The target is chorismate mutase from Rhodoblastus, an enzyme of aromatic amino acid biosynthesis. Its sequence, which may be one domain of the protein, is: MSADETLAPNPEMAALRQKIDALDVELVDLLAERQRCIESAAEIKTRIGWPARIPPRVAEVLDRVGVRAREKKLDEELARSIWTTLVEWSIGYEERLMRSKDRA

The starting design is a 90-residue minibinder: MKKEGEISSKELAREFEKNYSEIKKKLKKKYGKRLKGLSEEELSEVFGYLMSKAWLAGYKKGKKYKSFDDFLKDFVKQFEKELKEYEKKQ

This is the structural model for those sequences.
């Protein structure tokens, strides 16, 4: 039995799942690119003596995501939840990277 | 032990983030007309930028505060300084 027949008990659902899977690939690619930017930010912050957490920027990022979610009819609570997780993880990651450089 | 009448750095950051939109709204109302020729989106972006600069300048000083309101007084003074410097470069 081919993988297509196993994965497609209903053709409409199979096509939808393929579309969702493709979107998830693009989302992971974008998140990886975002992580590269966070790494660069940590490097810059180390050089200029800035902290990883900058409260006005943290709040601005979440506000802008909320506005964009409303514009795109994405559930705002979902969007804010995702970006809260991303931002908090990124701050912790920056702090970890910045500590490693201070010990060099 | 928590010192009487002193807000921790962690609490300060949390309170700022919680109140960010209201603080930004008030600053735009008070100072927004000093930056002419900007769309609402552009004005909002510049004010967010200046708020980050003001916060970082205060962070660099390492001053401790009794309350969030005491911090905001200094933050607003620093914001106005950052706005003046921004105006000179335009």
């Amino acid at each position: 039995m081919s993988a297509d027949e196993t994965l497609a008990p209903n053709p409409e659902m199979a096509a939808l799942r393929q579309k969702i899977d493709a979107l998830d690939v693009e989302l992971v690619d974008l998140l990886a690119e975002r992580q590269r930017c966070i790494e660069s930010a940590a490097e810059i912050k180390t050089r200029i003596g800035w902290p990883a957490r900058i409260p006005p920027r943290v709040a601005e990022v979440l506000d802008r995501v909320g506005v964009r979610a409303r514009e795109k009819k994405l559930d705002e609570e979902l969007a804010r939840s995702i970006w809260t997780t991303l931002v908090e993880w990124s701050i912790g990651y920056e702090e970890r990277l910045m500590r490693s450089k201070d010990r060099a | 032990m928590k010192k009487e009448g002193e807000i921790s750095s962690k609490e300060l950051a949390r309170e700022f983030e919680k109140n960010y939109s209201e603080i930004k709204k008030k600053l735009k109302k008070k100072y927004g007309k000093r930056l002419k020729g900007l769309s609402e989106e552009e004005l909002s972006e510049v004010f967010g930028y200046l708020m980050s600069k003001a916060w970082l300048a205060g962070y660099k000083k390492g001053k401790k505060y009794k309350s969030f309101d005491d911090f905001l007084k200094d933050f607003v003074k620093q914001f106005e300084k950052e706005l003046k410097e921004y105006e000179k470069k335009q």

The site on the target runs from a loop (G49, W50, P51, R53, I54) into a helix (P55 to E60, D63, R64), with E88 nearby. The binder meets it with helices 1 and 2. Every structure, and every verdict on whether binding rises, falls or holds, is computed rather than measured. Each trial mutates the reference, the best binder so far.

## Trial 1: Position 17

Problem: True or false: with E17->Y, the binder is predicted to bind less well than the reference.

Solution: True. E17, on helix 1, forms a salt bridge with the target's R53 and lies against its P55 and V58. Tyrosine keeps those neighbors but offers R53 only a hydrogen bond. Elsewhere, the binder's S21 loses its hydrogen bond to the target's D63, while S52 gains one to the target's R57 backbone. Losing the charge pair probably outweighs any relief from repulsion by the target's E88.

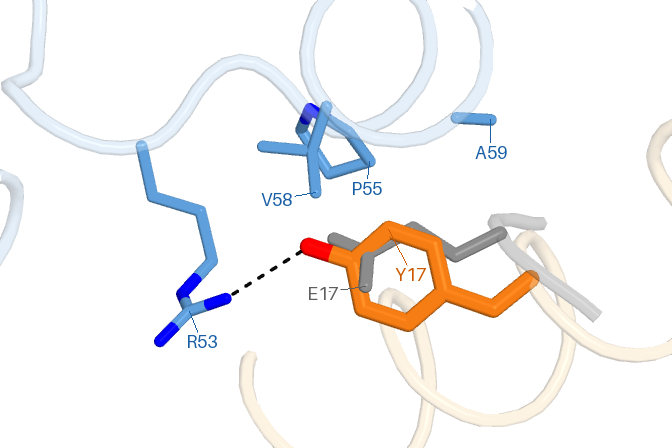
E17->Y beside target R53, P55, V58 and A59, with the old side chain gray, the new one orange and target residues blue. The close-ups each come from a single predicted structure, whose polar contacts are dashed; the text goes by what most predictions agree on, which may be fewer bonds.

## Trial 2: Positions 17, 24 and 56

Problem: Do E17->D, K24->E and L56->F sacrifice binding strength?

Solution: Yes, predicted strength falls sharply, and no reliable complex emerges. Aspartate shortens the reach toward the target's R53. Glutamate replaces K24's salt bridge to the target's E60 with a like charge. On helix 2, phenylalanine adds bulk where leucine fits against the target's W50, P51 and I54. Any of these could contribute.

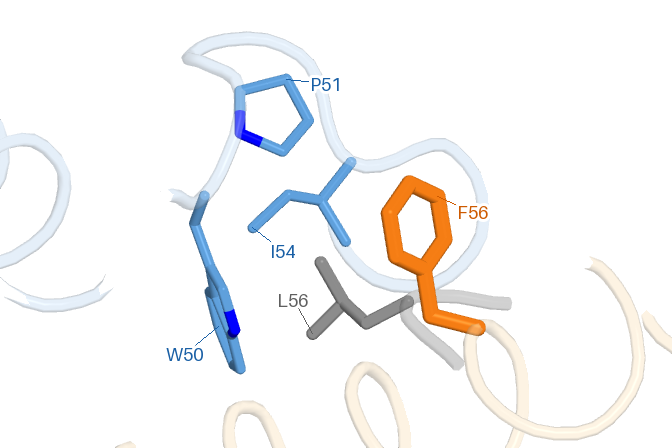
L56->F with target W50, P51 and I54.

## Trial 3: Positions 13, 16 and 20

Problem: How do A13->R, F16->Y and Y20->D alter recognition of the target?

Solution: Predicted recognition worsens greatly, leaving no trustworthy placement. In the reference, these helix 1 residues cover the target's P55, P56, A59 and E60, and Y20 hydrogen-bonds to E60. The mutations bring polar groups to a largely nonpolar patch and could set an acid beside E60, though their effects cannot be separated.

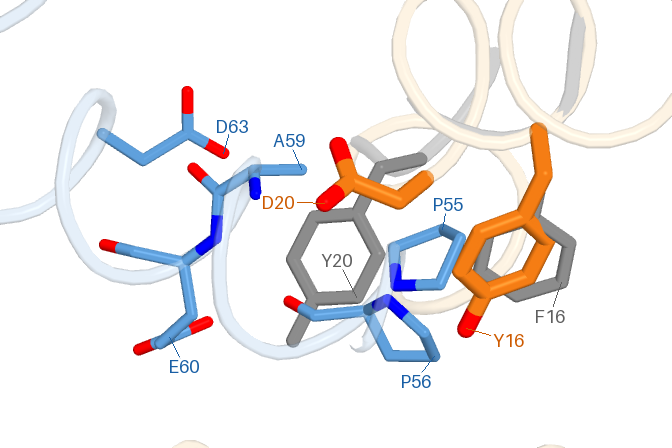
Y20->D and F16->Y, laid onto the reference pose, near target P55, P56, A59 and E60.

## Trial 4: Positions 17, 20 and 56

Problem: True or false: with E17->F, Y20->F and L56->Y, predicted binding falls below the reference's.

Solution: True, far below, and the binder's placement becomes uncertain. The phenylalanines lack the groups that bond to the target's R53 and E60, and tyrosine may crowd the target's loop. No single culprit is isolated.

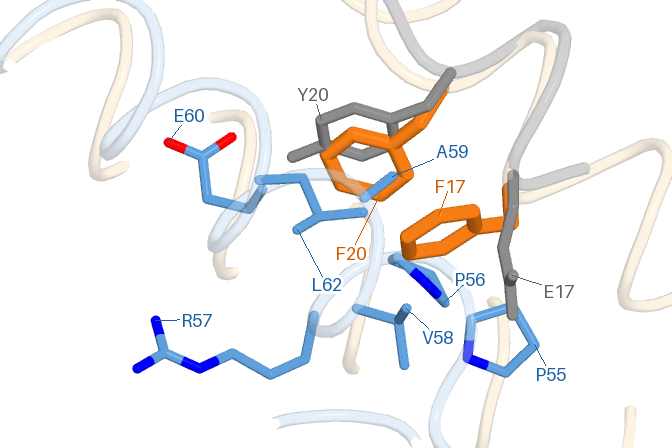
E17->F and Y20->F, laid onto the reference pose, along target P55 to E60.

## Trial 5: Position 52

Problem: Does S52->D sacrifice binding strength?

Solution: No, predicted strength is about the same. Serine, on helix 2, only grazes the target's I54, P56 and R57. Aspartate hydrogen-bonds to the R57 backbone, perhaps gaining no more than it costs to strip water from a charge. The reference keeps serine.

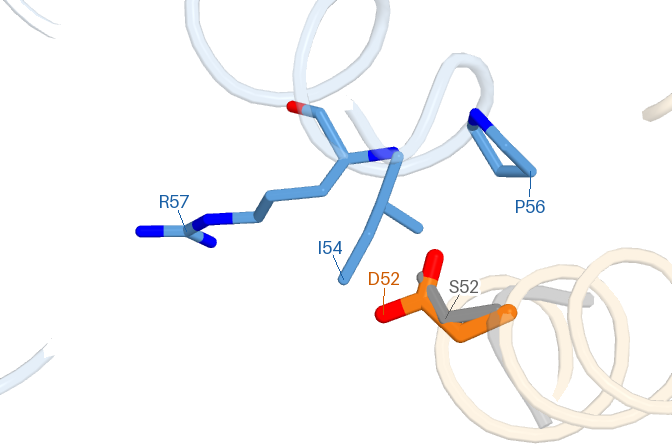
S52->D with target I54, P56 and R57.

## Trial 6: Positions 17, 21 and 59

Problem: How do E17->Q, S21->M and Y59->P alter recognition?

Solution: Predicted recognition worsens. Glutamine reduces the salt bridge with the target's R53 to a hydrogen bond. Methionine touches the target's D63 but loses serine's hydrogen bond. Proline gives up the contact with the target's P51 and may disturb helix 2. Each is a plausible cost.

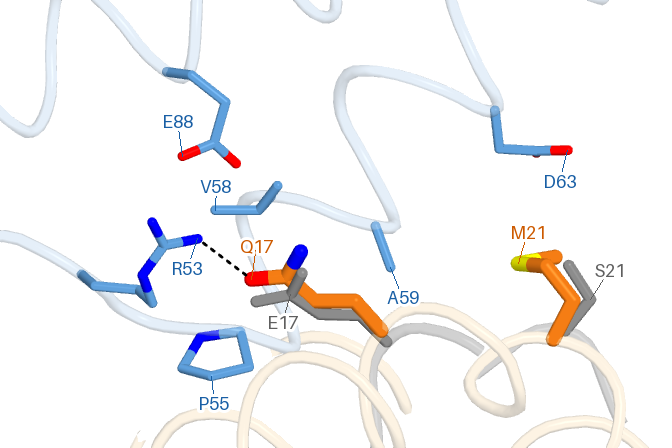
E17->Q and S21->M near target R53, P55, V58 and D63.

## Trial 7: Position 59

Problem: True or false: Y59->H leaves the binder with weaker predicted binding.

Solution: False; it is expected to bind about as well. Histidine rests against the target's P51 as tyrosine does, suggesting that a smaller flat ring also suits this proline. The reference stands.

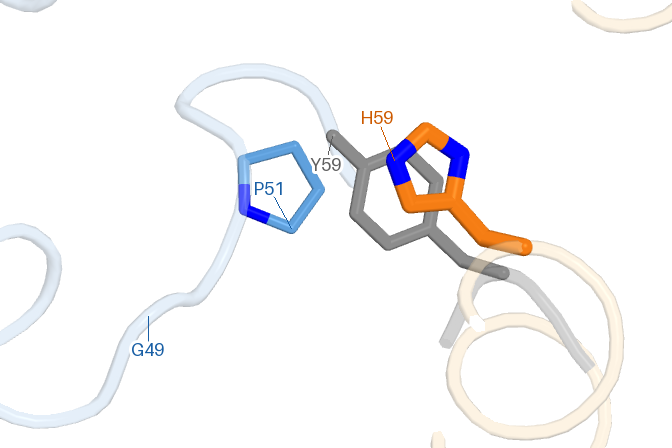
Y59->H with target G49 and P51.

## Trial 8: Position 48

Problem: Does G48->A sacrifice binding strength?

Solution: No, predicted strength improves. Glycine, on helix 2, makes no lasting contact, whereas alanine's methyl group reaches the target's E60. It probably fills a small gap, and may also steady the helix. This variant becomes the reference.

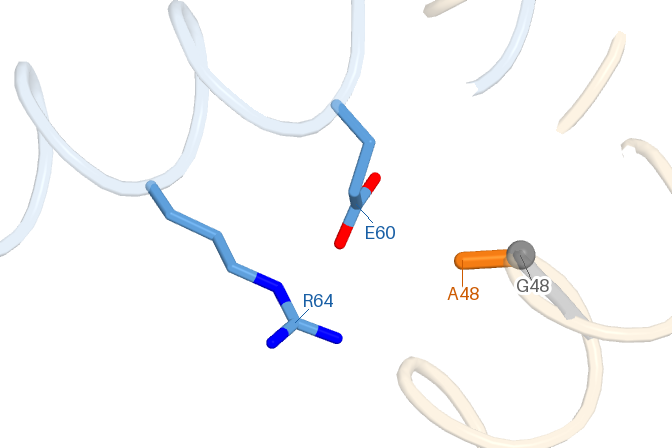
G48->A with target E60 and R64.

## Trial 9: Positions 17, 45 and 56

Problem: How do E17->A, E45->D and L56->F alter recognition?

Solution: Predicted recognition deteriorates severely, with no dependable binding arrangement. Alanine cannot pair with the target's R53, aspartate shortens a helix 2 residue that only brushes the target's R64, and phenylalanine enlarges the side chain facing the loop. As in trials 2 and 4, the binder's positions 17 and 56 change together, so neither can be blamed alone.

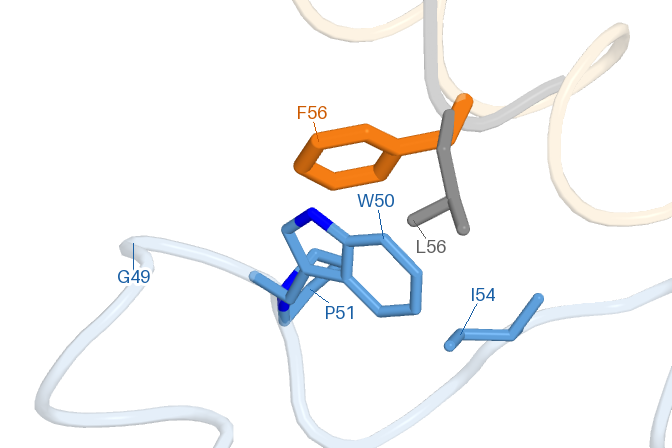
L56->F with target G49, W50, P51 and I54.

## Trial 10: Positions 48, 56 and 59

Problem: True or false: with A48->I, L56->P and Y59->I, the binder is expected to fall short of the reference.

Solution: True, modelled binding weakens. The binder's I48 still meets the target's E60, and the new proline retains leucine's partners, but I59 loses the target's P51. Fresh contacts elsewhere, with the target's W50, P56 and A59, do not compensate. The missing ring and a proline within helix 2 are both possible causes.

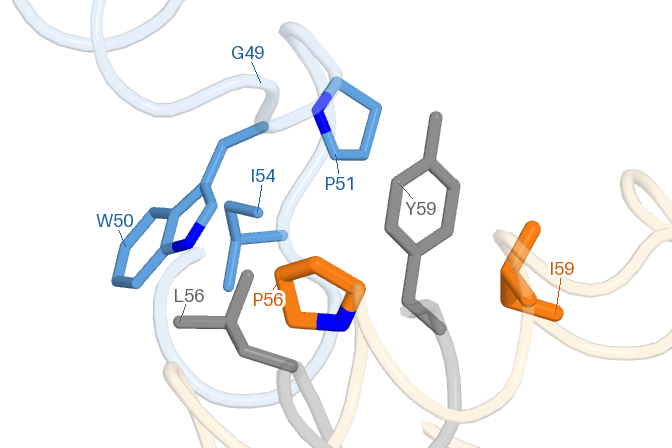
L56->P and Y59->I with target G49, W50, P51 and I54.

## Trial 11: Position 17

Problem: Does E17->P sacrifice binding strength?

Solution: Yes, the predicted loss is large. Contacts with the target's R53, P55 and V58 vanish at this position, and the binder shifts. Proline removes the charge and probably distorts helix 1, which may explain why it fares worse than tyrosine.

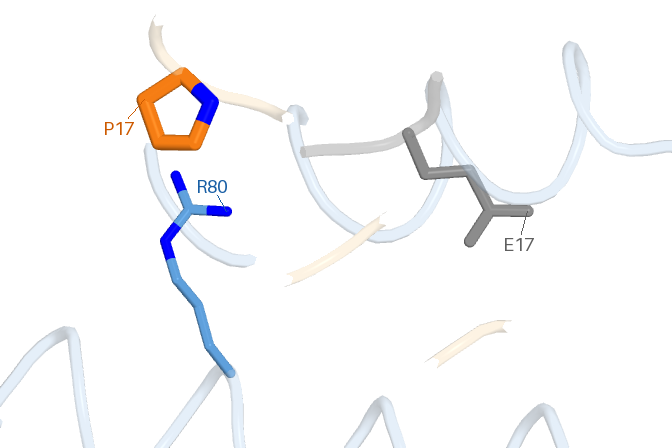
E17->P with target R80, the old binder laid onto the new pose.

## Trial 12: Positions 10, 48 and 52

Problem: How do K10->E, A48->G and S52->Y alter recognition?

Solution: Predicted recognition worsens. Position 10, on helix 1, has no stable target contact either way. Tyrosine settles against the target's W50, I54 and R57, while glycine all but loses the target's E60. Undoing trial 8 could account for the decline, so tyrosine's own effect is unknown.

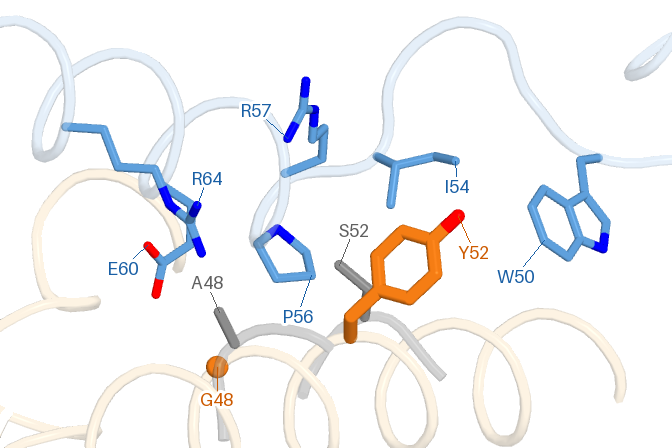
S52->Y and A48->G near target W50, I54, R57 and E60.

## Trial 13: Position 55

Problem: True or false: with W55->F, the binder is predicted to lose some of its hold.

Solution: True. In the reference, this helix 2 tryptophan spans the target's P51, I54, P55 and P56. Phenylalanine reaches only P55 and P56, so the larger ring system appears to cover this nonpolar surface better.

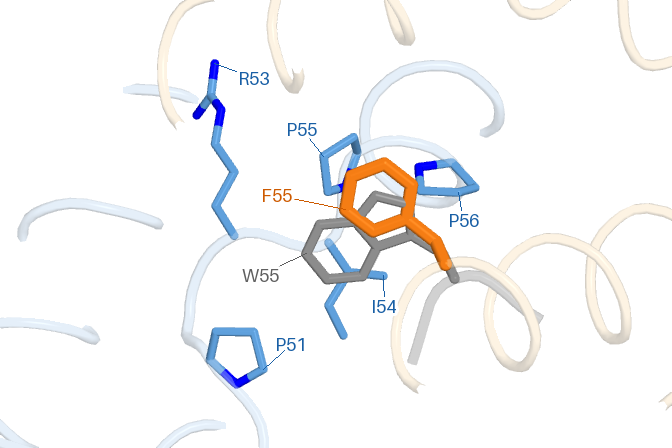
W55->F with target P51, I54, P55 and P56.

## Trial 14: Position 20

Problem: Does Y20->M sacrifice binding strength?

Solution: Yes, predicted strength drops. Tyrosine lies across the target's P56, A59 and E60 and hydrogen-bonds to E60; methionine keeps only A59. The binder's M51 picks up the target's P56, but S21 loses its bond to the target's D63. The ring, the hydroxyl or both seem to matter.

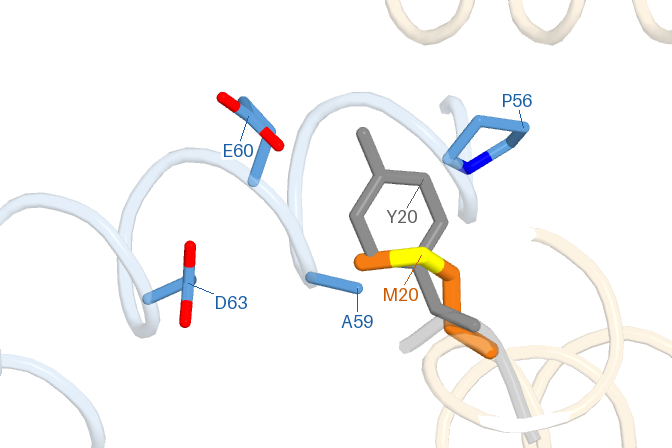
Y20->M with target P56, A59, E60 and D63.

## Trial 15: Positions 13, 52 and 59

Problem: How do A13->N, S52->E and Y59->W alter recognition?

Solution: Predicted recognition improves. Asparagine keeps alanine's contact with the target's P55, glutamate leans on the target's I54 more firmly than serine, and tryptophan offers the target's P51 a broader ring. Closer packing may explain the gain, but no mutation earns the credit alone. All three enter the reference.

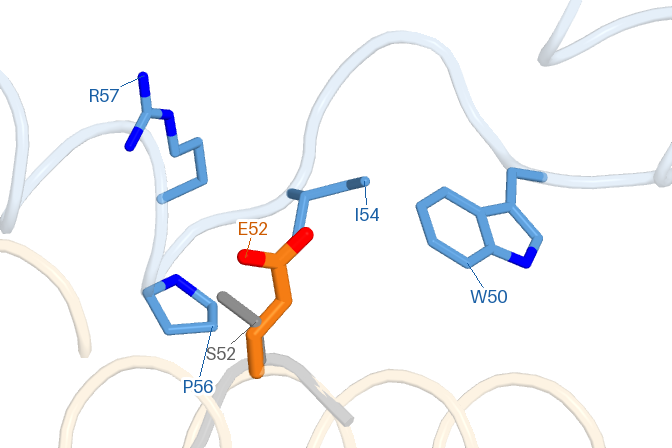
S52->E with target W50, I54, P56 and R57.

## Trial 16: Position 16

Problem: True or false: with F16->M, predicted binding no longer matches the reference's.

Solution: False; it is roughly unchanged. Methionine covers the target's P55 and P56 as phenylalanine does, so a ring seems optional here. The binder's W59 gains the target's G49, while W55 loses the target's P51 and I54, hinting that those lost contacts alone may not explain trial 13. The reference keeps F16.

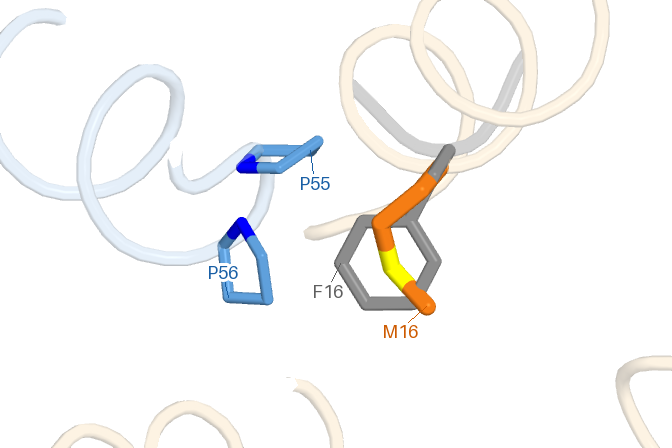
F16->M with target P55 and P56.

## What this target wants from a binder

The best design comes from trial 15 and carries A13->N, G48->A, S52->E and Y59->W. Its predicted binding is far better than the starting design's, and its interface is modelled with confidence: MKKEGEISSKELNREFEKNYSEIKKKLKKKYGKRLKGLSEEELSEVFAYLMEKAWLAGWKKGKKYKSFDDFLKDFVKQFEKELKEYEKKQ

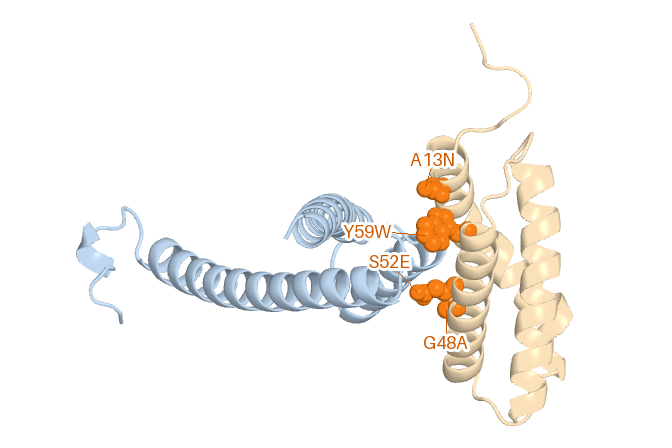
The final complex, with the target pale blue, the binder pale orange and side chains that differ from the start as orange spheres.

The predictions favor nonpolar cover over the target's W50, P51, I54, P55 and P56. On the binder, that means tryptophan at 55, phenylalanine or methionine at 16 and an aromatic ring at 59. Leucine at 56 is worth keeping, though it is never changed alone.

Around that patch, they favor glutamate at 17 for the target's R53, and tyrosine at 20 and alanine at 48 against its E60. The binder's K24 and S21 supply bonds to the target's E60 and D63, but their separate value is untested. Position 52 tolerates an acid, and N13, E52 and W59 are supported as a set.

The predictions argue against removing the charge at 17, shrinking the side chains at 20 or 55, and placing proline in the contacting helices. An extra contact does not by itself ensure better predicted binding.